Side-chain swaps in a nanobody against an Aha1-like domain protein

The nanobody covers a compact surface of loop and strand on its target, an Activator of Hsp90 ATPase homologue 1/2-like C-terminal domain-containing protein from Actinomycetota. The patch presents a proline and a glutamine among several acidic side chains. All structures and binding effects described here are inferred by computation, and none has been measured.

Target sequence: MTVGRSKDAGWMIGVSETVASPVATVWDFMLSQDGLATWLGGDVTLQPEKGAPYETADGTTGEVRGFREHDRVRLTWRPKDRAHESTIQFTVSAKGNKGDKTTLRFHQERLTGPEEREAQRVHWRGVLDTIVHKLGNRD

Starting nanobody sequence: QVQLVESGGGLVQAGGSLRLSCAASGFTISGKFLAWYRQAPGKEREWVAAILPRTGATKYADSVKGRFTISRDNAKNTVYLQMNSLKPEDTAVYYCYVYDGTPYWGQGTQVTVSA

The predicted pose of the binder on its target:
């Protein structure tokens, strides 16, 4: 039952994890070449300007929809082998008041149904787990 | 010092053409993300066209696709925007944008398209 869904909202998912690093550290990693290769794709130049297009080495394309330093990046997103575009976002926010932990969250919307939503949840959970591992090993 | 200087704006009737130029100094444009943005009065700045650094591929906003062409001349260190079939809704200040790890903006050039 899809009660309450708007015509344009589509299906959506979110996954999050606590990272034992300050917000600035997590943010810098997410926008580093290693970070970008992990969650978006390799050899990409991502602009801080709304509307700017991007394309990764493996053919994922999209546009920047939002970019706020130390807060969030929001992109349209179409991997080479997908029939349609969706919207992805990551956010970073401080957890606690010691400045040493960050909640990293991925959100995706404009999915076409519950099967795709579950497949994308598995995908973003795997990406998150990889990022947490990489940040833990940088010390 | 890094500078981007736009030129070629002006007043033109609907259906007309203009060619904008953006001369860069203080760095080379080769291998960088190159773009044009525009801002109409009371609106947010919006992306118009880009050249992607990895492939040199050109990309366009839907509103200008087929009418505008972005190009570059690396020897002249200059980015261009050819604007054809201009419409009143294209009226805006047009900004050159280059990204090399830091965003650089030109001062803008006014394009006004009369009905």
């Amino acid at each position: 039952m899809t009660v309450g869904r708007s015509k344009d909202a589509g299906w959506m998912i979110g996954v999050s994890e606590t990272v034992a690093s300050p917000v600035a550290t997590v943010w810098d990693f997410m926008l580093s070449q290693d970070g970008l290769a992990t969650w978006l794709g390799g050899d990409v130049t991502l602009q801080p300007e709304k509307g700017a297009p991007y394309e990764t080495a493996d053919g994922t394309t999209g546009e920047v929809r939002g970019f706020r330093e130390h807060d969030r990046v929001r992109l349209t997103w179409r991997p080479k082998d997908r029939a349609h575009e969706s919207t992805i976002q990551f956010t970073v926010s401080a957890k606690g008041n010691k400045g040493d932990k960050t909640t990293l969250r991925f959100h995706q919307e404009r999915l076409t149904g519950p099967e795709e939503r579950e497949a994308q949840r598995v995908h973003w959970r795997g990406v998150l787990d990889t990022i947490v591992h990489k940040l833990g090993n940088r010390d | 010092q890094v500078q981007l200087v736009e030129s070629g704006g002006g007043l033109v009737q609907a259906g007309g053409s203009l060619r904008l130029s953006c001369a860069a100094s203080g760095f080379t444009i080769s291998g960088k993300f190159l773009a044009w943005y525009r801002q109409a009065p009371g609106k947010e700045r919006e992306w118009v066209a880009a050249i992607l650094p990895r492939t040199g591929a050109t990309k366009y906003a839907d509103s200008v696709k087929g009418r505008f062409t972005i190009s570059r001349d690396n020897a002249k260190n200059t980015v261009y925007l050819q604007m054809n079939s201009l419409k009143p809704e294209d009226t805006a200040v047009y900004y050159c944008y280059v990204y090399d790890g830091t965003p650089y903006w030109g001062q803008g050039t006014q394009v006004t398209v009369s009905a």

Numbering runs sequentially along each chain and follows no antibody scheme. In the starting model, binder Phe33, Trp47, Ala50, Leu52 and Lys59 surround target Pro53. Binder Tyr97 and Tyr99 meet the loop bearing target Gln47, while binder Arg54 and Lys59 form salt bridges with target Glu55. Each step modifies the running best, initially this design, and is compared with it.

Step 1. F33M replaces the CDR1 phenylalanine that rests against target Gln47 and Pro53. For the F33M variant, the predicted affinity declines sharply, and no reliable bound arrangement emerges. Methionine is hydrophobic but flexible, and probably cannot replace a flat aromatic face against proline.

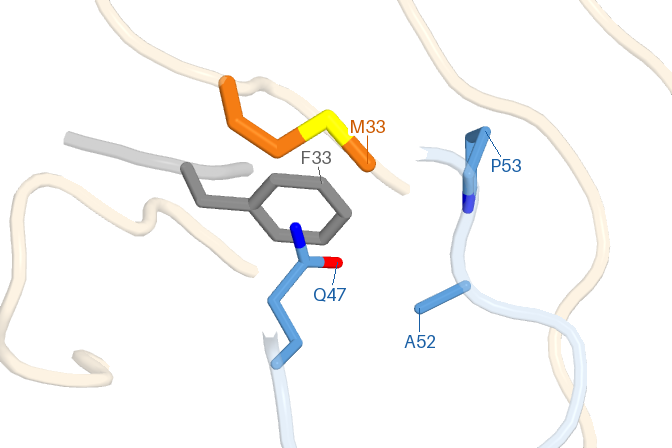
F33M near target Gln47, Ala52 and Pro53, with the old side chain in gray, the new one in orange and target residues in blue. Dashes in these pictures mark polar contacts in a single prediction; the text follows the consensus of the predictions, so the two can differ.

Step 2. Y99V shortens a CDR3 residue that lies against target Thr45, Gln47 and Pro48. The swap probably impairs binding severely. The binder cannot be placed with confidence, perhaps because valine is too short to cover the loop that tyrosine spans.

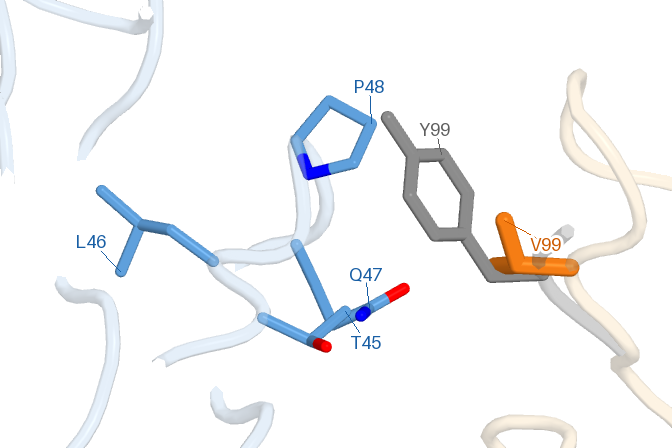
Y99V, laid onto the earlier design's pose, with target Thr45, Leu46, Gln47 and Pro48.

Step 3. F33M/Y97N combines methionine in place of the ring beside target Gln47 and Pro53 with a swap of CDR3 Tyr97, which hydrogen-bonds to target Gln47 and touches Glu49. The expected effect on affinity is strongly detrimental, and the new contacts are uncertain. F33M is already costly alone, so the part played by asparagine cannot be separated.

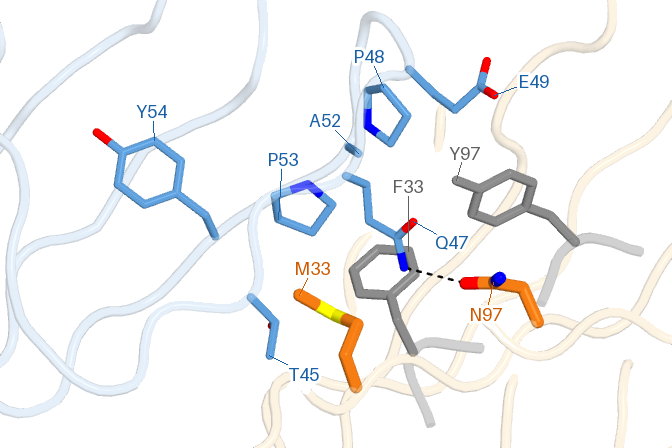
F33M/Y97N with target residues including Gln47, Glu49 and Pro53.

Step 4. P53I changes the binder's own Pro53, a CDR2 residue that only grazes target Thr45. P53I is likely a major setback, leaving no well-defined complex. So slight a contact does not explain the loss; proline may instead hold CDR2 in a useful shape.

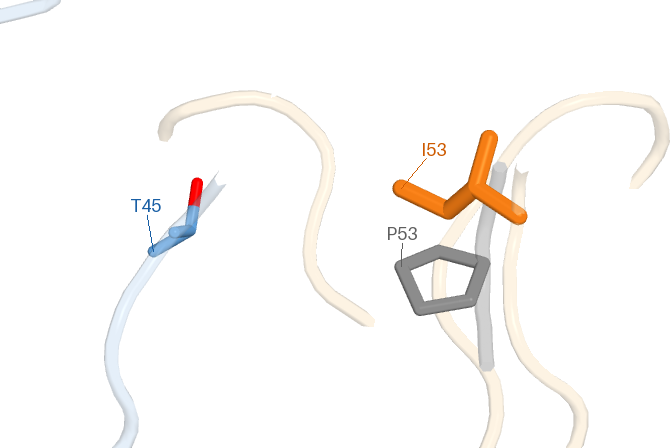
Binder swap P53I beside target Thr45.

Step 5. F33I puts a branched aliphatic side chain in place of the CDR1 ring against target Gln47 and Pro53. With F33I, the binder is expected to bind less tightly, and its placement is unresolved. The penalty is milder than with methionine, but both results suggest that hydrophobicity alone is insufficient here.

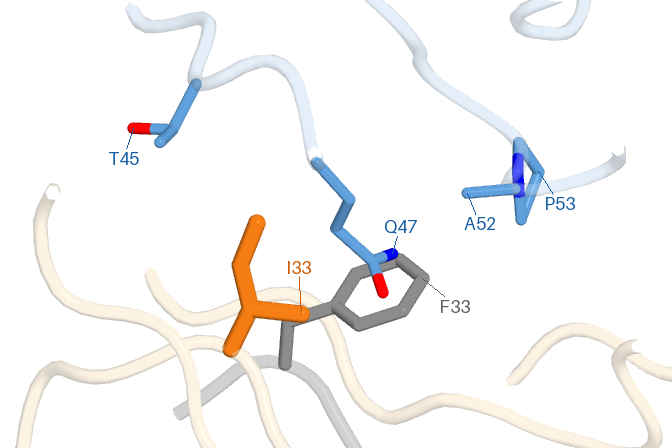
F33I with target Thr45, Gln47, Ala52 and Pro53.

Step 6. R54W replaces the CDR2 arginine that forms a salt bridge with target Glu55, hydrogen-bonds to the Thr56 backbone and touches Asp43 and Ala57. For this variant, the computed affinity declines, and no dependable pose is found. Tryptophan offers bulk without positive charge, plausibly a poor trade on this acidic edge.

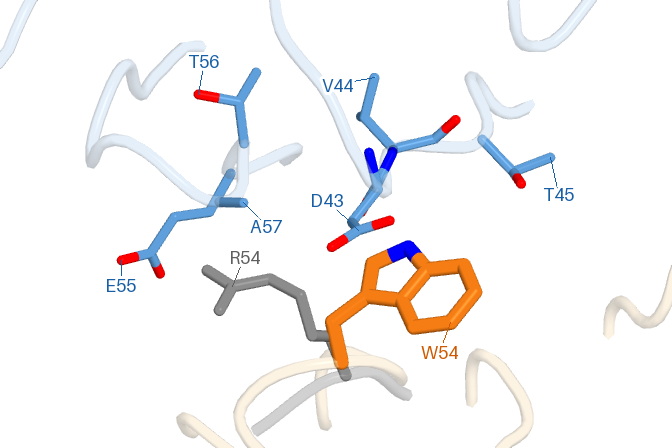
R54W with target residues including Asp43, Glu55, Thr56 and Ala57.

Step 7. Y97W enlarges the CDR3 tyrosine that hydrogen-bonds to target Gln47 and leans on Glu49. Y97W probably impairs binding greatly. The model gives no trustworthy contacts, but the broader ring may fit poorly where tyrosine sits, and it lacks the hydroxyl.

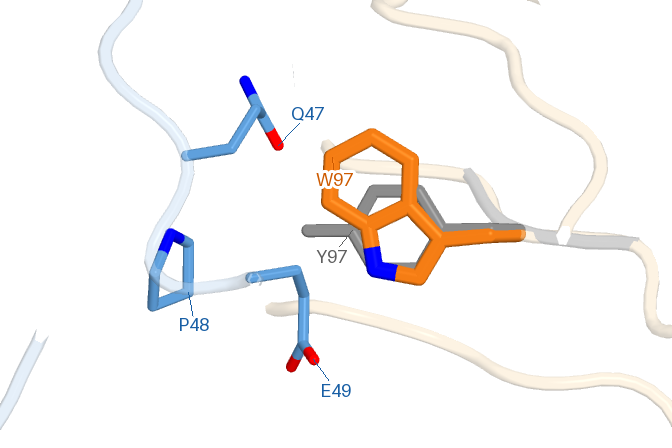
Y97W, laid onto the earlier design's pose, with target Gln47, Pro48 and Glu49.

Step 8. R54I/A57L alters CDR2 at Arg54, which engages target Asp43 and Glu55 through Ala57, and at binder Ala57, which has no consistent partner. The predicted effect on affinity is highly detrimental, with the bound geometry left in doubt. Losing arginine's polar contacts may contribute, as in step 6, although neither swap is tested alone.

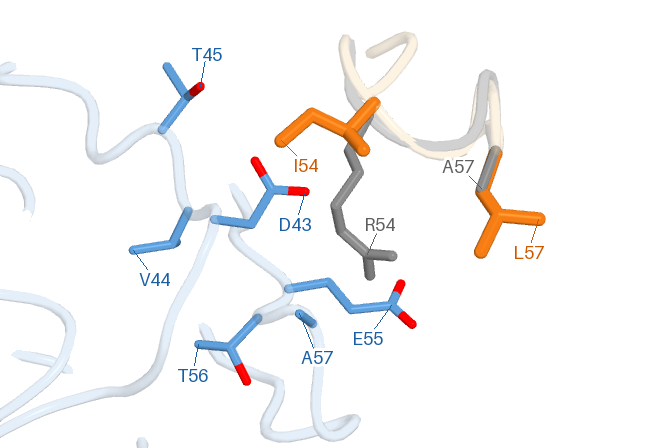
R54I/A57L, laid onto the earlier design's pose, with target residues including Asp43, Glu55 and Ala57.

Step 9. L52V trims a CDR2 leucine that contacts target Pro53. L52V is likely a setback, and the binder finds no convincing position. Valine is shorter and branches closer to the backbone, so it may fill the space beside the proline less well.

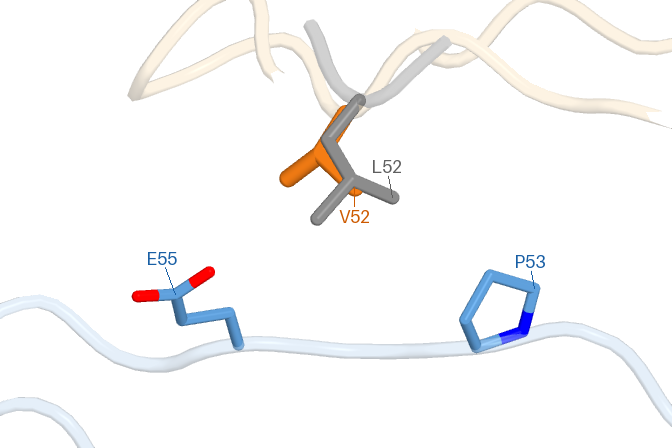
L52V with target Pro53 and Glu55.

Step 10. F33Y/P53Y adds a hydroxyl to the CDR1 ring against target Gln47 and Pro53, and replaces the CDR2 proline that brushes target Thr45. With this pair, the binder is expected to bind much less tightly, and its contacts cannot be assigned. Step 4 makes loss of the binder's proline a plausible cause, without isolating it. The starting design is still the running best.

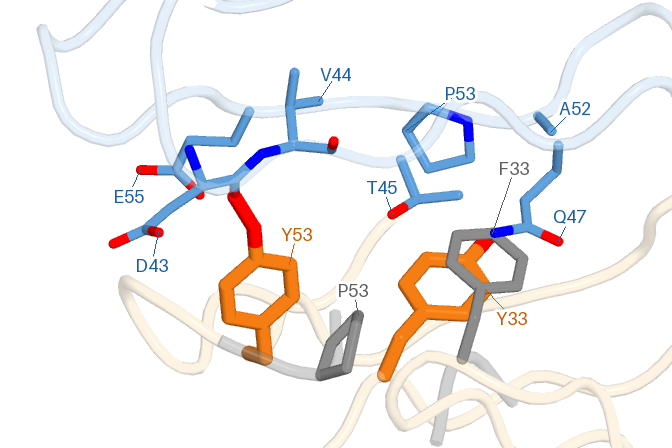
F33Y/P53Y with target residues including Thr45, Gln47 and Pro53.

Step 11. P103D introduces aspartate at a CDR3 position where proline makes only glancing contact with target Pro48. For the P103D variant, the predicted affinity improves greatly, and it becomes the running best. Asp103 hydrogen-bonds to target Gln47, and the binder shifts. Framework Tyr37 now rests on that glutamine, framework Arg45 hydrogen-bonds to it, and framework Trp47 reaches target Ala52. In exchange, binder Phe33 leaves target Gln47, binder Arg54 leaves target Asp43, and binder Lys59 loses its salt bridge to target Glu55. A carboxylate is a good acceptor for a glutamine amide, although the gain may owe as much to the rearranged interface.

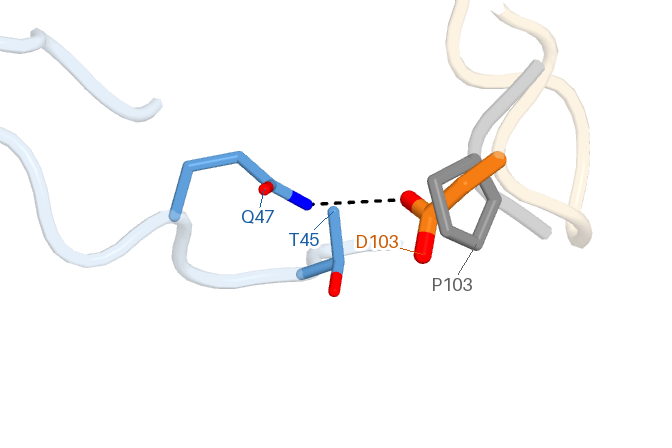
P103D, with the old binder laid onto the new pose, beside target Thr45 and Gln47.

Step 12. Y99R replaces a CDR3 tyrosine that, in the shifted pose, hydrogen-bonds to target Gln33 and lies on Val44 and Thr45. Y99R probably impairs binding badly, and no clear binding mode remains. Despite the nearby target Asp43, this site seems to prefer a ring to a flexible, positively charged chain.

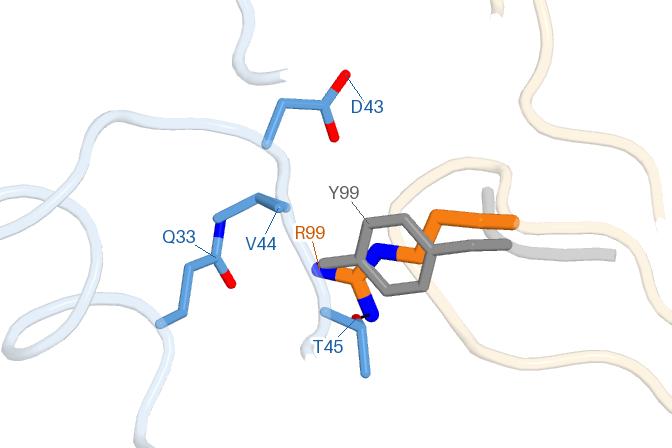
Y99R with target Gln33, Asp43, Val44 and Thr45.

Step 13. A50V enlarges a small CDR2 residue that touches target Pro53. The expected effect on affinity is severely detrimental. No reliable complex is available to inspect, but the added methyl groups could crowd the proline or the binder residues around it.

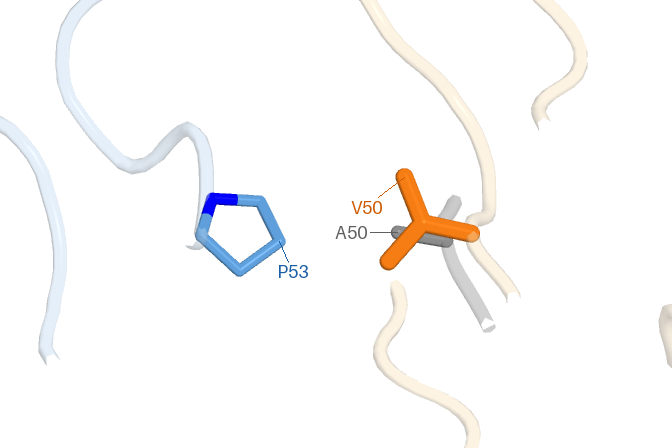
A50V beside target Pro53.

Step 14. K59I/Y97T replaces CDR2 Lys59, which flanks target Pro53, and CDR3 Tyr97, which now rests against target Gln47. The pair is likely a large setback, and the pose becomes uncertain. Both new side chains are shorter and may fail to reach their partners, but either swap could be responsible.

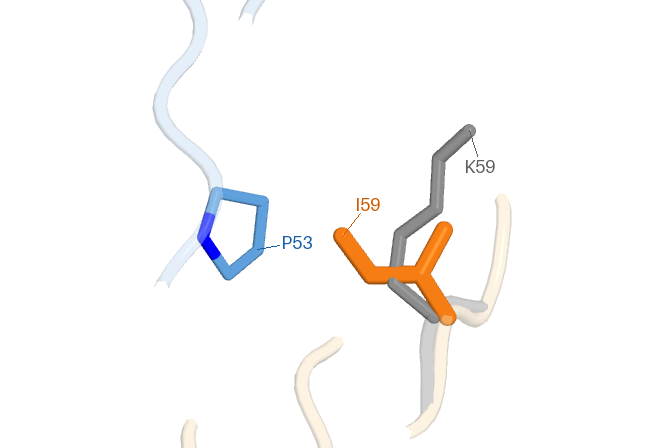
K59I, with the variant laid onto the earlier design's pose, beside target Pro53.

Step 15. R54N shortens the CDR2 arginine, which now contacts target Glu55 and Ala57 and makes a backbone hydrogen bond to Glu55. With R54N, the binder is expected to bind less tightly. Asn54 keeps the Glu55 interactions and bonds to the target Thr56 backbone, but no longer touches Ala57. Binder Gly101 also gains a backbone hydrogen bond to target Gln33. These additions apparently do not compensate for arginine's reach and charge near an acidic surface.

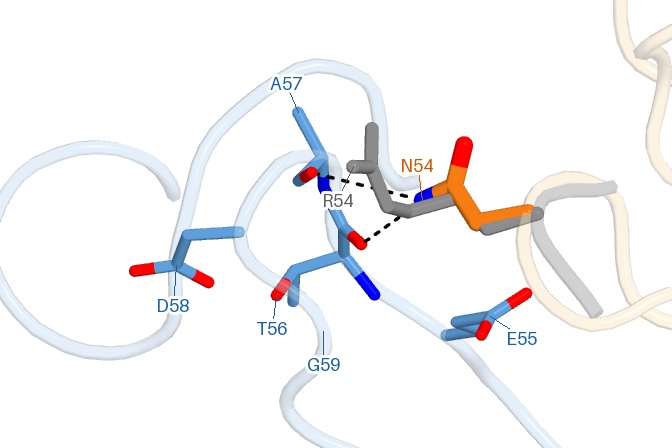
R54N with target residues Glu55 through Gly59.

Step 16. Y99W enlarges the CDR3 ring that hydrogen-bonds to target Gln33 and covers Val44 and Thr45. Y99W is likely an improvement, and it joins P103D in the running best. Trp99 gives up the hydrogen bond but spreads across target Gln33, Asp43, Val44 and Thr45. Together with the valine and arginine results, this suggests that broad aromatic contact matters more here than the hydroxyl.

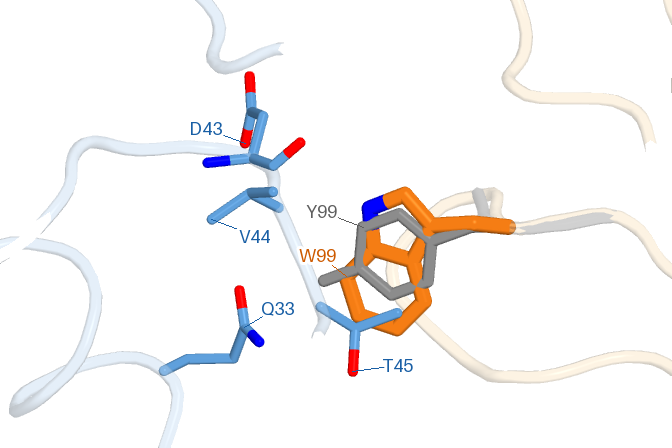
Y99W with target Gln33, Asp43, Val44 and Thr45.

Step 17. L52T places a small polar residue where CDR2 leucine lies against target Pro53 and Glu55. L52T probably impairs binding substantially. Thr52 keeps both partners and adds a hydrogen bond to Glu55. Elsewhere, binder Tyr37 trades its packing on target Gln47 and Glu49 for a hydrogen bond to Gln47, and binder Arg45 loses its bond to that glutamine. As with valine, a shorter, β-branched side chain may seat the binder less well.

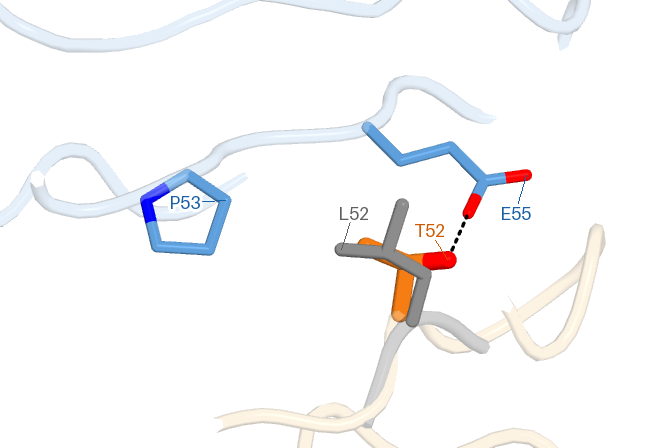
L52T with target Pro53 and Glu55.

Step 18. F33Y/T55S adds a hydroxyl to the CDR1 ring on target Pro53 and removes a methyl from CDR2 Thr55, which scarcely reaches target Glu55. The predicted effect on affinity is beneficial, and both swaps are kept. Tyr33 stays against target Pro53 and hydrogen-bonds to its backbone, while Ser55 makes backbone and side-chain hydrogen bonds to target Glu55. Adding polar bonds while preserving packing may explain the gain, though neither swap can be credited alone. Tyrosine's acceptance here also points to P53Y as the problem in step 10, albeit in a different background.

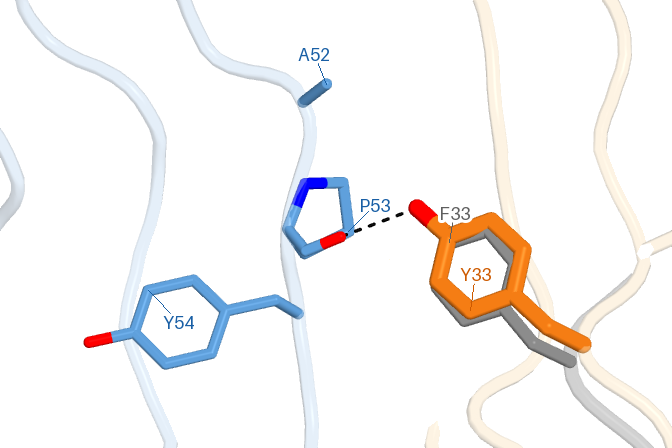
F33Y with target Ala52, Pro53 and Tyr54.

The best design overall is F33Y/T55S/Y99W/P103D. It has a confidently modelled interface and is predicted to bind far better than the starting nanobody.

Final sequence: QVQLVESGGGLVQAGGSLRLSCAASGFTISGKYLAWYRQAPGKEREWVAAILPRSGATKYADSVKGRFTISRDNAKNTVYLQMNSLKPEDTAVYYCYVWDGTDYWGQGTQVTVSA

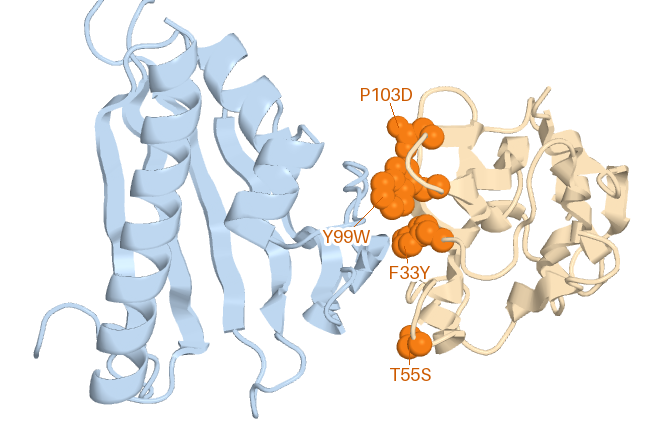
The final complex, with the target in pale blue, the binder in pale orange and side chains that differ from the start as orange spheres.

Against this target, the predictions favor a close-fitting enclosure of target Pro53. The binder supplies an aromatic ring at position 33, a small alanine at 50 and leucine at 52, supported by Trp47 and Lys59. Target Gln47 is best served by a hydrogen-bond acceptor at binder position 103, the site of the largest predicted gain, together with binder Tyr37 and Tyr97. The target stretch from Asp43 to Thr45 favors a broad aromatic side chain at binder position 99.

The acidic residues around this core favor charged or polar partners. In the final model, binder Arg45 pairs with target Glu49, binder Arg54 pairs with target Asp43, and binder Ser55 hydrogen-bonds to target Glu55. On the binder, the predictions argue against removing the rings at 33 and 99, enlarging Ala50 or Tyr97, shortening Leu52, and replacing Pro53 or Arg54. They favor added hydrogen bonds where the packing around the target's proline and the charge complementarity are largely preserved.